# Fitting a minibinder to the helical face of an ESAT-6-like protein

The surface this binder covers is a mostly helical face of an ESAT-6-like protein from Nocardiaceae, a strip of aliphatic and aromatic side chains interspersed with charged ones. The binder, 65 residues long, lays its first and third helices along it. All structures and outcomes here are model predictions, and experiments might show different effects on binding.

Target sequence: MGGELQVEVDRLREASRFAADRATAIRTELKKLDDTIGKELLVDGWQGRAASAYDESWLEWKHGAETIIAALEESSVNLAETATRYESRDSTNRDAISGLTGLDLP

Starting binder: SKSLLRAMLSILREIVEAVGGLPEEEAAIDEAEERLDEIDDGDDEALEAILPAAHSIPRRILRSL

The predicted pose of the binder on its target:
Amino acid sequence: MGGELQVEVDRLREASRFAADRATAIRTELKKLDDTIGKELLVDGWQGRAASAYDESWLEWKHGAETIIAALEESSVNLAETATRYESRDSTNRDAISGLTGLDLP
Amino acid sequence: SKSLLRAMLSILREIVEAVGGLPEEEAAIDEAEERLDEIDDGDDEALEAILPAAHSIPRRILRSL
């Protein structure tokens, strides 16, 4: 019984780290792109309505991407919290193991 | 510019790979990248034609979540 719970905790922590690592990598690439776009707009100078329309489209795209990245980060946090809650319950339930309570049997 | 659009699509691909289970969005990214490969860097009108596809993909991902 304890082995199955530990395997589940390990899987949750692995998924949490995966989501966090991916979100960090993607956010880093997004920041690089954001810096590149700002540099190209500033270096080439402000040239009228076409540049403004591009800037508005970029901001909408960036907002969408940032929202998705935040959802990944939230998933990472939720997975880690769930793993911690399972681990804490396992610690507490060790005193009850001798009490014939089976977690998988009812 | 072509390189900016490619970077935008590359970020979207990383997102789709991280989220998983988004085959239609993955296909949309693939199609946009293929169209981009056919466009010369100086062809601003053709590049602007790809922008709506690139901008719609984040909304489609969010609706799938």

Each candidate carries one mutation in the binder and is compared with the running best, which at first is the starting design.

## Leucine 4 to proline

Problem: What happens when leucine 4, early in the first helix, changes to proline?

Solution: Binding is predicted to improve, and this candidate becomes the running best. Leu4 lies against the target's Ile37 and Glu40, whereas Pro4 keeps Ile37 and meets Trp46 and Tyr54. Proline is tolerated in a helix's first turn, and its compact ring may suit these aromatic neighbors. Elsewhere, binder Glu48 gains a salt bridge with target Arg49, while binder Ala54 loses its backbone hydrogen bond to target Trp61.

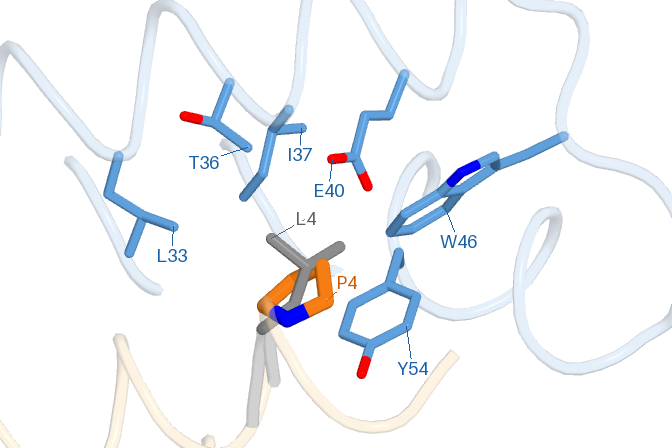
Leucine 4 to proline near target Ile37, Trp46 and Tyr54, with the old side chain gray, the new one orange and target residues blue. Each close-up shows one of several predicted models, with close polar atoms joined by dashes; a bond that most other predictions lack is treated as absent in the text.

## Methionine 8 to isoleucine

Problem: How does methionine 8 to isoleucine fare, one turn along?

Solution: The modelled interface deteriorates sharply. Met8 nestles among the target's Leu33, Trp58 and Trp61, and Ile8 trades Trp58 for Tyr54. Both side chains are hydrophobic, so shape is the likely difficulty: isoleucine branches beside the backbone and lacks methionine's flexible reach.

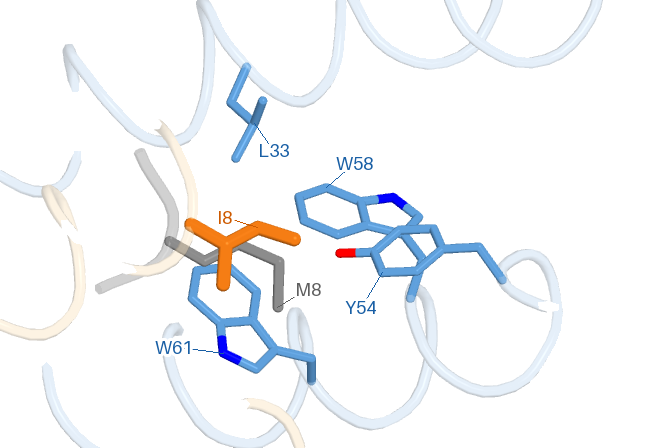
Methionine 8 to isoleucine, with target Leu33, Tyr54, Trp58 and Trp61.

## Alanine 18 to asparagine

Problem: What follows from alanine 18 to asparagine, late in the first helix?

Solution: The mutation is computed to be highly unfavorable. Ala18 rests against the target's Arg22 and Leu72, but with Asn18 the binder cannot be placed reliably. A larger, polar group may not fit where the methyl sits, and asparagine also supports a helix less well.

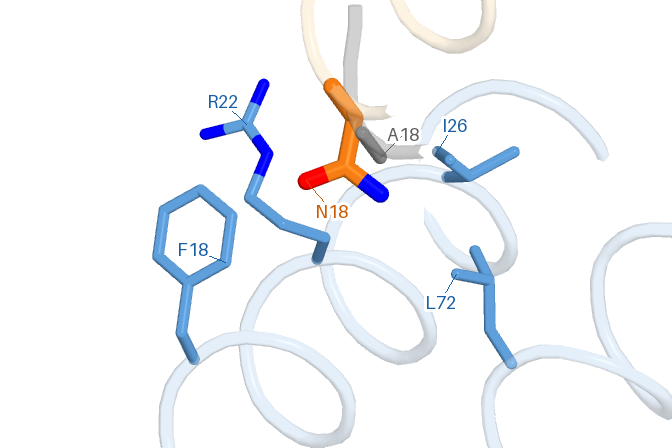
Alanine 18 to asparagine, with target Phe18, Arg22, Ile26 and Leu72.

## Histidine 55 to asparagine

Problem: In the third helix, what does histidine 55 to asparagine do?

Solution: The modelled interface improves, so Asn55 joins Pro4 in the running best. His55 hydrogen-bonds to the target's Ser57 and leans on Trp61, while Asn55 lies against Ser57 and Glu60. A small amide may suit these polar neighbors, but the contacts do not explain the gain: the hydrogen bond goes, and binder Pro4, Ile15 and Ala18 also lose some packing.

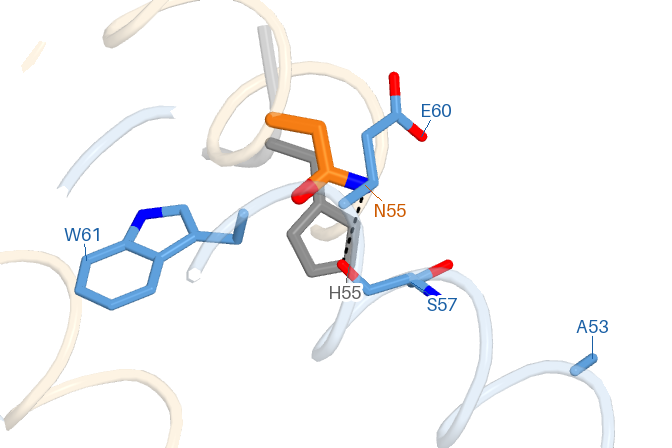
Histidine 55 to asparagine, with target Ser57, Glu60 and Trp61.

## Methionine 8 to leucine

Problem: Where does methionine 8 to leucine lead?

Solution: It is predicted to impair binding severely. Met8 fits among the target's Leu33, Trp58 and Trp61, whereas the Leu8 candidate has no dependable binding arrangement. Leucine is close to methionine in size, which suggests that its forked end is the obstacle.

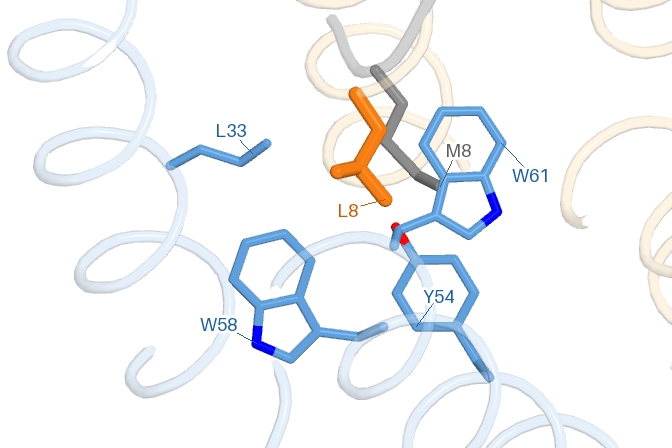
Methionine 8 to leucine, with target Leu33, Trp58 and Trp61.

## Isoleucine 11 to alanine

Problem: What is the effect of isoleucine 11 to alanine, midway along the first helix?

Solution: The change is computed to be very unfavorable. Ile11 spans the target's Glu29, Leu30, Leu33 and Trp61, and with Ala11 the binder's placement becomes uncertain. A methyl group probably leaves a hollow in the middle of the hydrophobic interface.

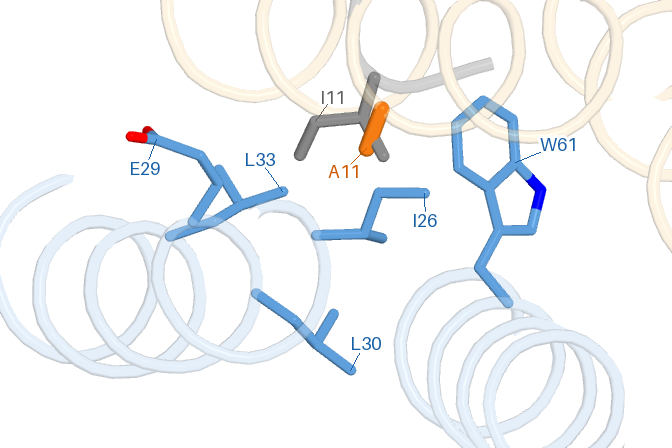
Isoleucine 11 to alanine, with target Glu29, Leu30, Leu33 and Trp61.

## Isoleucine 15 to valine

Problem: How does the next turn of that helix respond to isoleucine 15 to valine?

Solution: Predicted binding is greatly impaired. Ile15 presses against the target's Ile26, and the Val15 candidate yields no trustworthy model of the complex. Valine keeps the branch but is one carbon shorter, so the full length seems necessary.

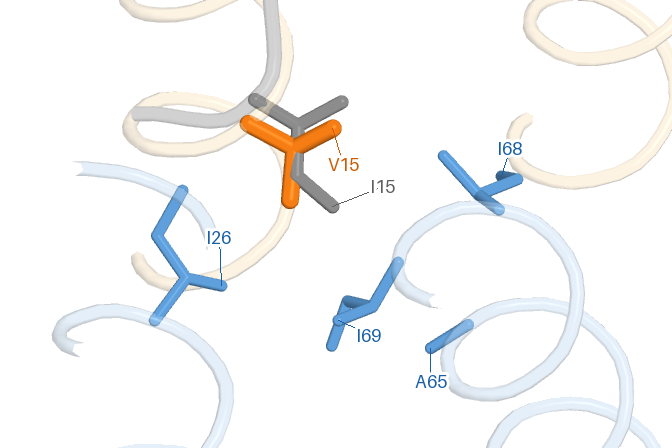
Isoleucine 15 to valine, with target Ile26, Ala65 and Ile68.

## Alanine 18 to glycine

Problem: What about alanine 18 to glycine?

Solution: The modelled interface deteriorates markedly. Ala18 sits against the target's Arg22, while Gly18 only grazes Phe18 and Arg22, and new contacts at binder Pro4 and Ile15 do not compensate. Like asparagine, glycine favors helices less than alanine does, so this position may need both a snug methyl and a steady backbone.

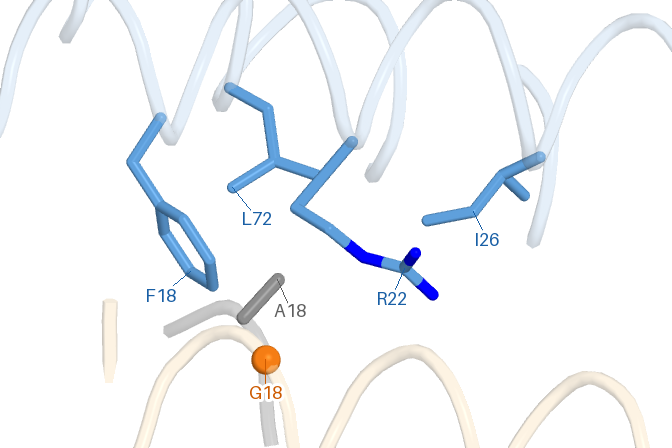
Alanine 18 to glycine, with target Phe18, Arg22 and Leu72.

## Glutamate 14 to phenylalanine

Problem: What comes of glutamate 14 to phenylalanine, also in the first helix?

Solution: This is computed to be strongly unfavorable. Glu14 touches the target's Ile26, and Phe14 keeps that contact and adds Glu29. The added contact does not account for the loss, though a bulky, nonpolar ring may sit poorly beside charged target residues.

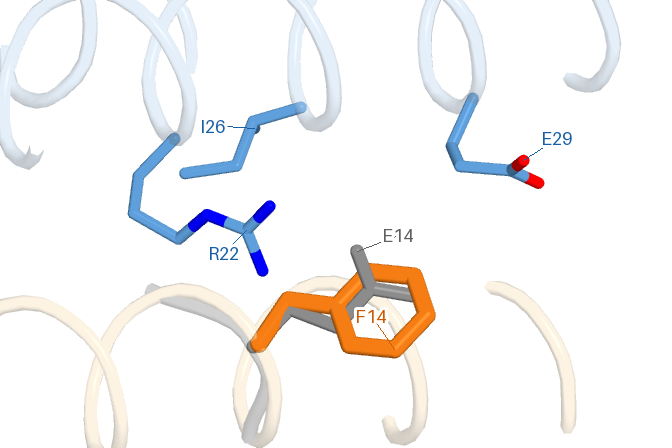
Glutamate 14 to phenylalanine, with target Arg22, Ile26 and Glu29.

## Glutamate 14 to aspartate

Problem: At the same position, how does glutamate 14 to aspartate compare?

Solution: Predicted binding is essentially unchanged, and the running best keeps Glu14. Asp14 meets the target's Ile26 just as glutamate does. Set beside phenylalanine, this suggests that charge or modest bulk matters more here than exact length.

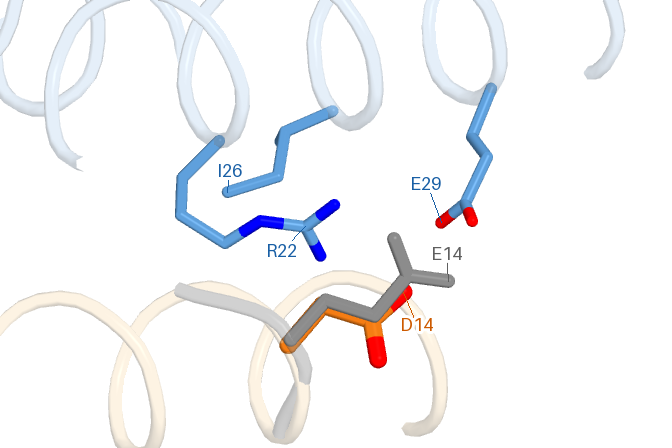
Glutamate 14 to aspartate, with target Arg22, Ile26 and Glu29.

## Alanine 7 to glutamine

Problem: Nearer the start of that helix, what does alanine 7 to glutamine bring?

Solution: The mutation is computed to be about neutral and is not carried forward. Both side chains touch the target's Leu33, so there seems to be room for the longer one. Binder Leu5 and Ile15 gain packing, but binder Glu14 comes close to the like-charged target Glu29, and these effects may cancel.

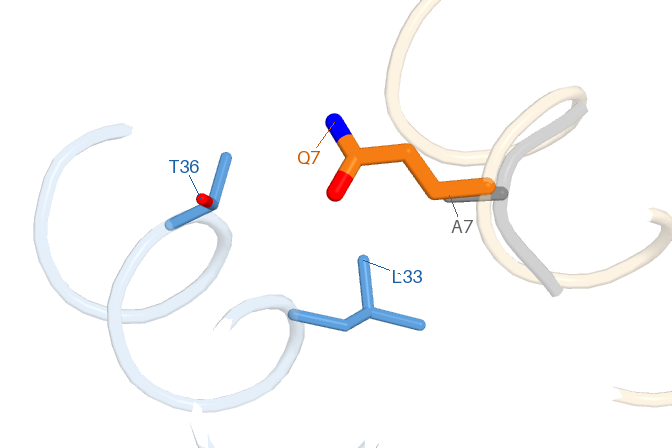
Alanine 7 to glutamine, with target Leu33 and Thr36.

## Leucine 62 to tyrosine

Problem: How does leucine 62 to tyrosine play out, late in the third helix?

Solution: It is predicted to impair binding. Leu62 covers the target's Thr67 and Ile68, but Tyr62 retains only Thr67. The flat ring probably fits Ile68 less well than leucine's aliphatic fork, and a new hydrogen bond from binder Asn55 to the backbone of target Trp61 does not make up the difference.

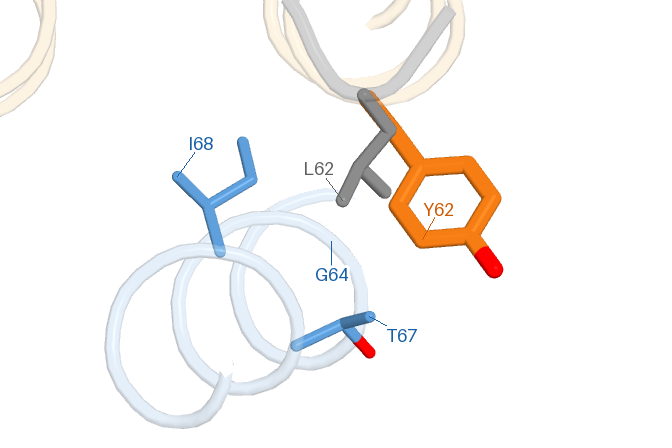
Leucine 62 to tyrosine, with target Thr67 and Ile68.

## Isoleucine 61 to arginine

Problem: Next door in the binder, what results from isoleucine 61 to arginine?

Solution: The modelled interface deteriorates badly. Arg61 touches the target's Ile68 as Ile61 does, and binder Ile15, Asp44 and Leu65 even gain contacts, so contacts alone offer no explanation. One plausible cost is placing a charge against a hydrophobic patch with no acidic partner.

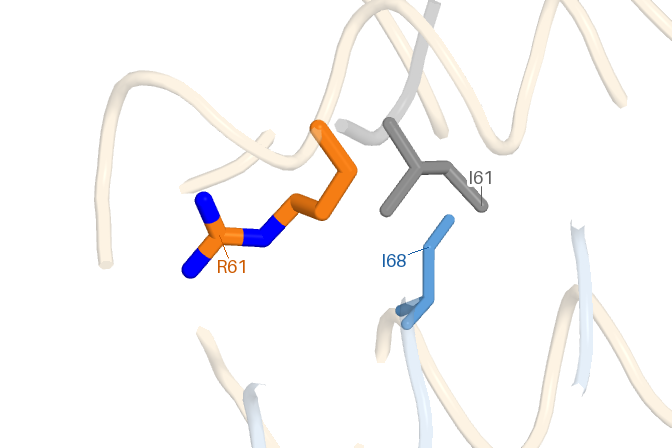
Isoleucine 61 to arginine, with target Ile68.

## Isoleucine 11 to valine

Problem: Back in the first helix, what does isoleucine 11 to valine do?

Solution: Binding is predicted to be much impaired. Val11 keeps the target's Glu29 and Trp61 but loses Leu30 and Leu33, and extra packing at binder Pro4 and Ile15 does not rescue it. Together with the alanine result, this implies that the position needs enough length to reach those leucines.

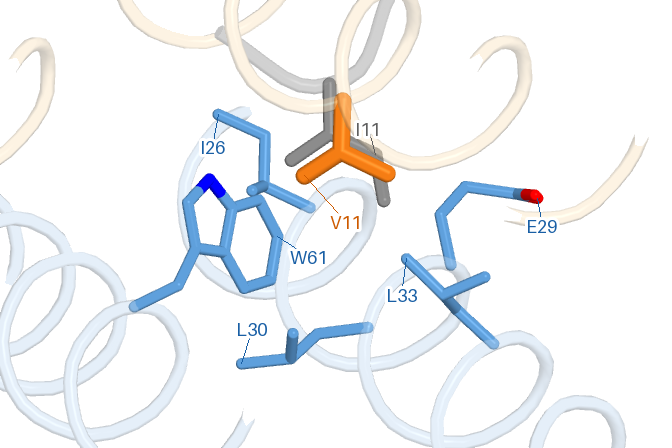
Isoleucine 11 to valine, with target Glu29, Leu30, Leu33 and Trp61.

## Proline 4 to phenylalanine

Problem: What happens with proline 4 to phenylalanine?

Solution: The change is computed to be unfavorable. In the running best Pro4 touches the target's Ile37, while Phe4 spreads over Leu33, Thr36, Ile37, Trp46 and Trp58. Binder Ile15 and Asn55 gain contacts too, but binder Ile11 loses target Leu30. The large ring may shift the helix at the expense of its central packing, consistent with proline also outperforming leucine.

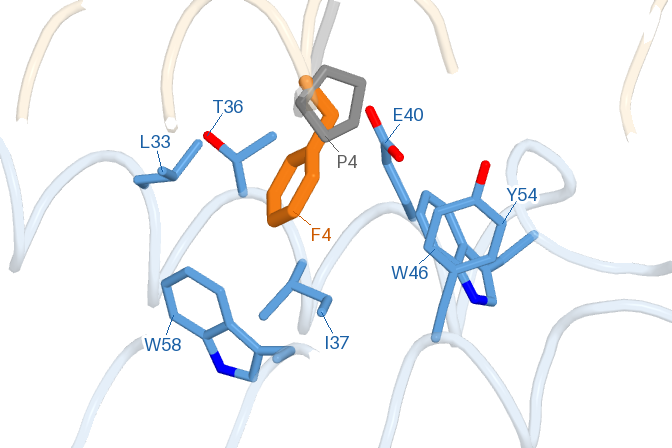
Proline 4 to phenylalanine, with target Leu33, Ile37, Trp46 and Trp58.

## Methionine 8 to valine

Problem: How does the binder take methionine 8 to valine?

Solution: The modelled interface deteriorates steeply, and no reliable bound position emerges. Short, branched valine probably cannot follow methionine in among the target's Leu33, Trp58 and Trp61, echoing isoleucine and leucine.

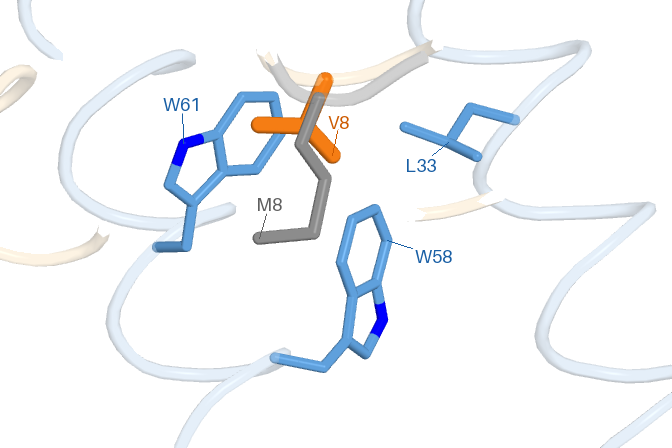
Methionine 8 to valine, laid onto the earlier design's pose, with target Leu33, Trp58 and Trp61.

## Methionine 8 to glutamine

Problem: And what of methionine 8 to glutamine?

Solution: Predicted binding holds about level, and Met8 stays. Gln8 preserves the contacts with the target's Leu33, Trp58 and Trp61 and adds a hydrogen bond to Tyr54, which may offset the cost of burying an amide. Glutamine shares methionine's long, flexible stem, so shape appears to count for more here than hydrophobicity.

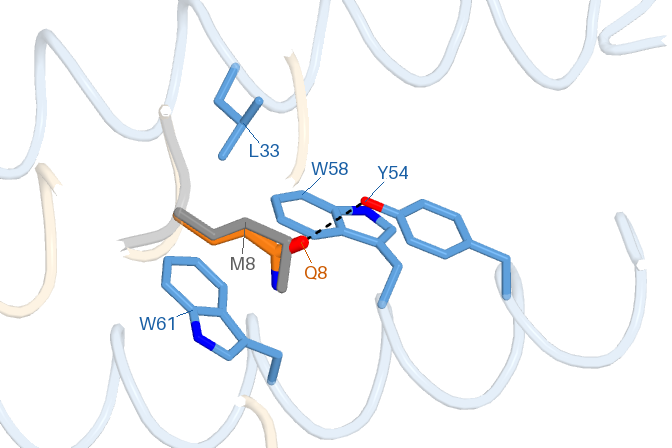
Methionine 8 to glutamine, with target Leu33, Tyr54, Trp58 and Trp61.

## Proline 58 to leucine

Problem: Within the third helix, what follows from proline 58 to leucine?

Solution: Binding is predicted to improve, making this candidate the running best. Leu58 keeps proline's contacts with the target's Trp61 and Gly64 and extends to Ala65. Those small target residues likely leave space for leucine, and removing a mid-helix proline may also steady the backbone. Binder Pro4, Ile15 and Ala18 regain packing, though Asn55 loses some against target Ser57.

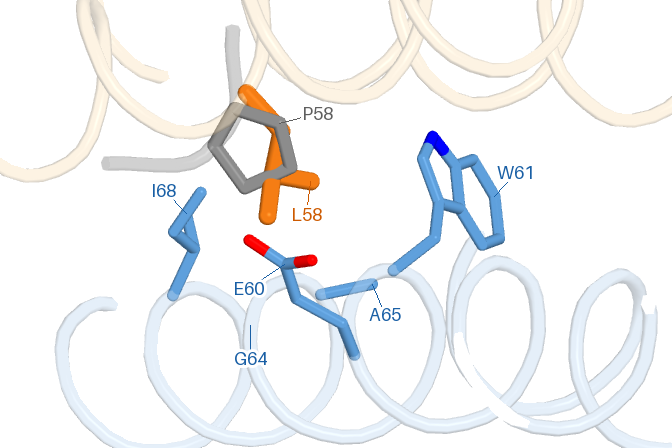
Proline 58 to leucine, with target Trp61, Gly64 and Ala65.

## The resulting design

The best design overall combines leucine 4 to proline, histidine 55 to asparagine and proline 58 to leucine. Its interface is modelled with confidence, and its predicted binding is far better than that of the starting design.

Final binder: SKSPLRAMLSILREIVEAVGGLPEEEAAIDEAEERLDEIDDGDDEALEAILPAANSILRRILRSL

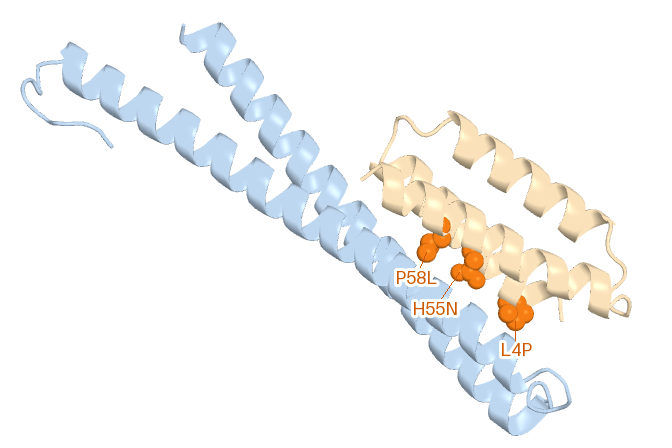
The whole final complex, with the target pale blue, the binder pale orange and the side chains that differ from the start as orange spheres.

## What this target wants from a binder

The predictions favor a closely fitted hydrophobic core along the binder's first helix. Position 8 calls for a long, flexible side chain, methionine or glutamine, among the target's Leu33, Trp58 and Trp61. Isoleucine is favored at 11 against target Leu30, Leu33 and Trp61, and at 15 against target Ile26. Proline suits position 4 and alanine suits 18, while 7 accepts alanine or glutamine and 14 accepts either acidic residue.

On the third helix, they favor asparagine at 55, which in the final model hydrogen-bonds to the backbone of target Ser57 and Trp61, and aliphatic side chains at 58, 61 and 62, covering the target from Trp61 to Ile68. Binder Arg59 forms a salt bridge with target Glu60, though no candidate tests it.

The predictions argue against branched aliphatic residues at binder position 8, shorter ones at 11 and 15, glycine or asparagine at 18, arginine at 61, and the aromatic rings tried at 4, 14 and 62. Across this surface, they reward a matching shape more consistently than added contacts.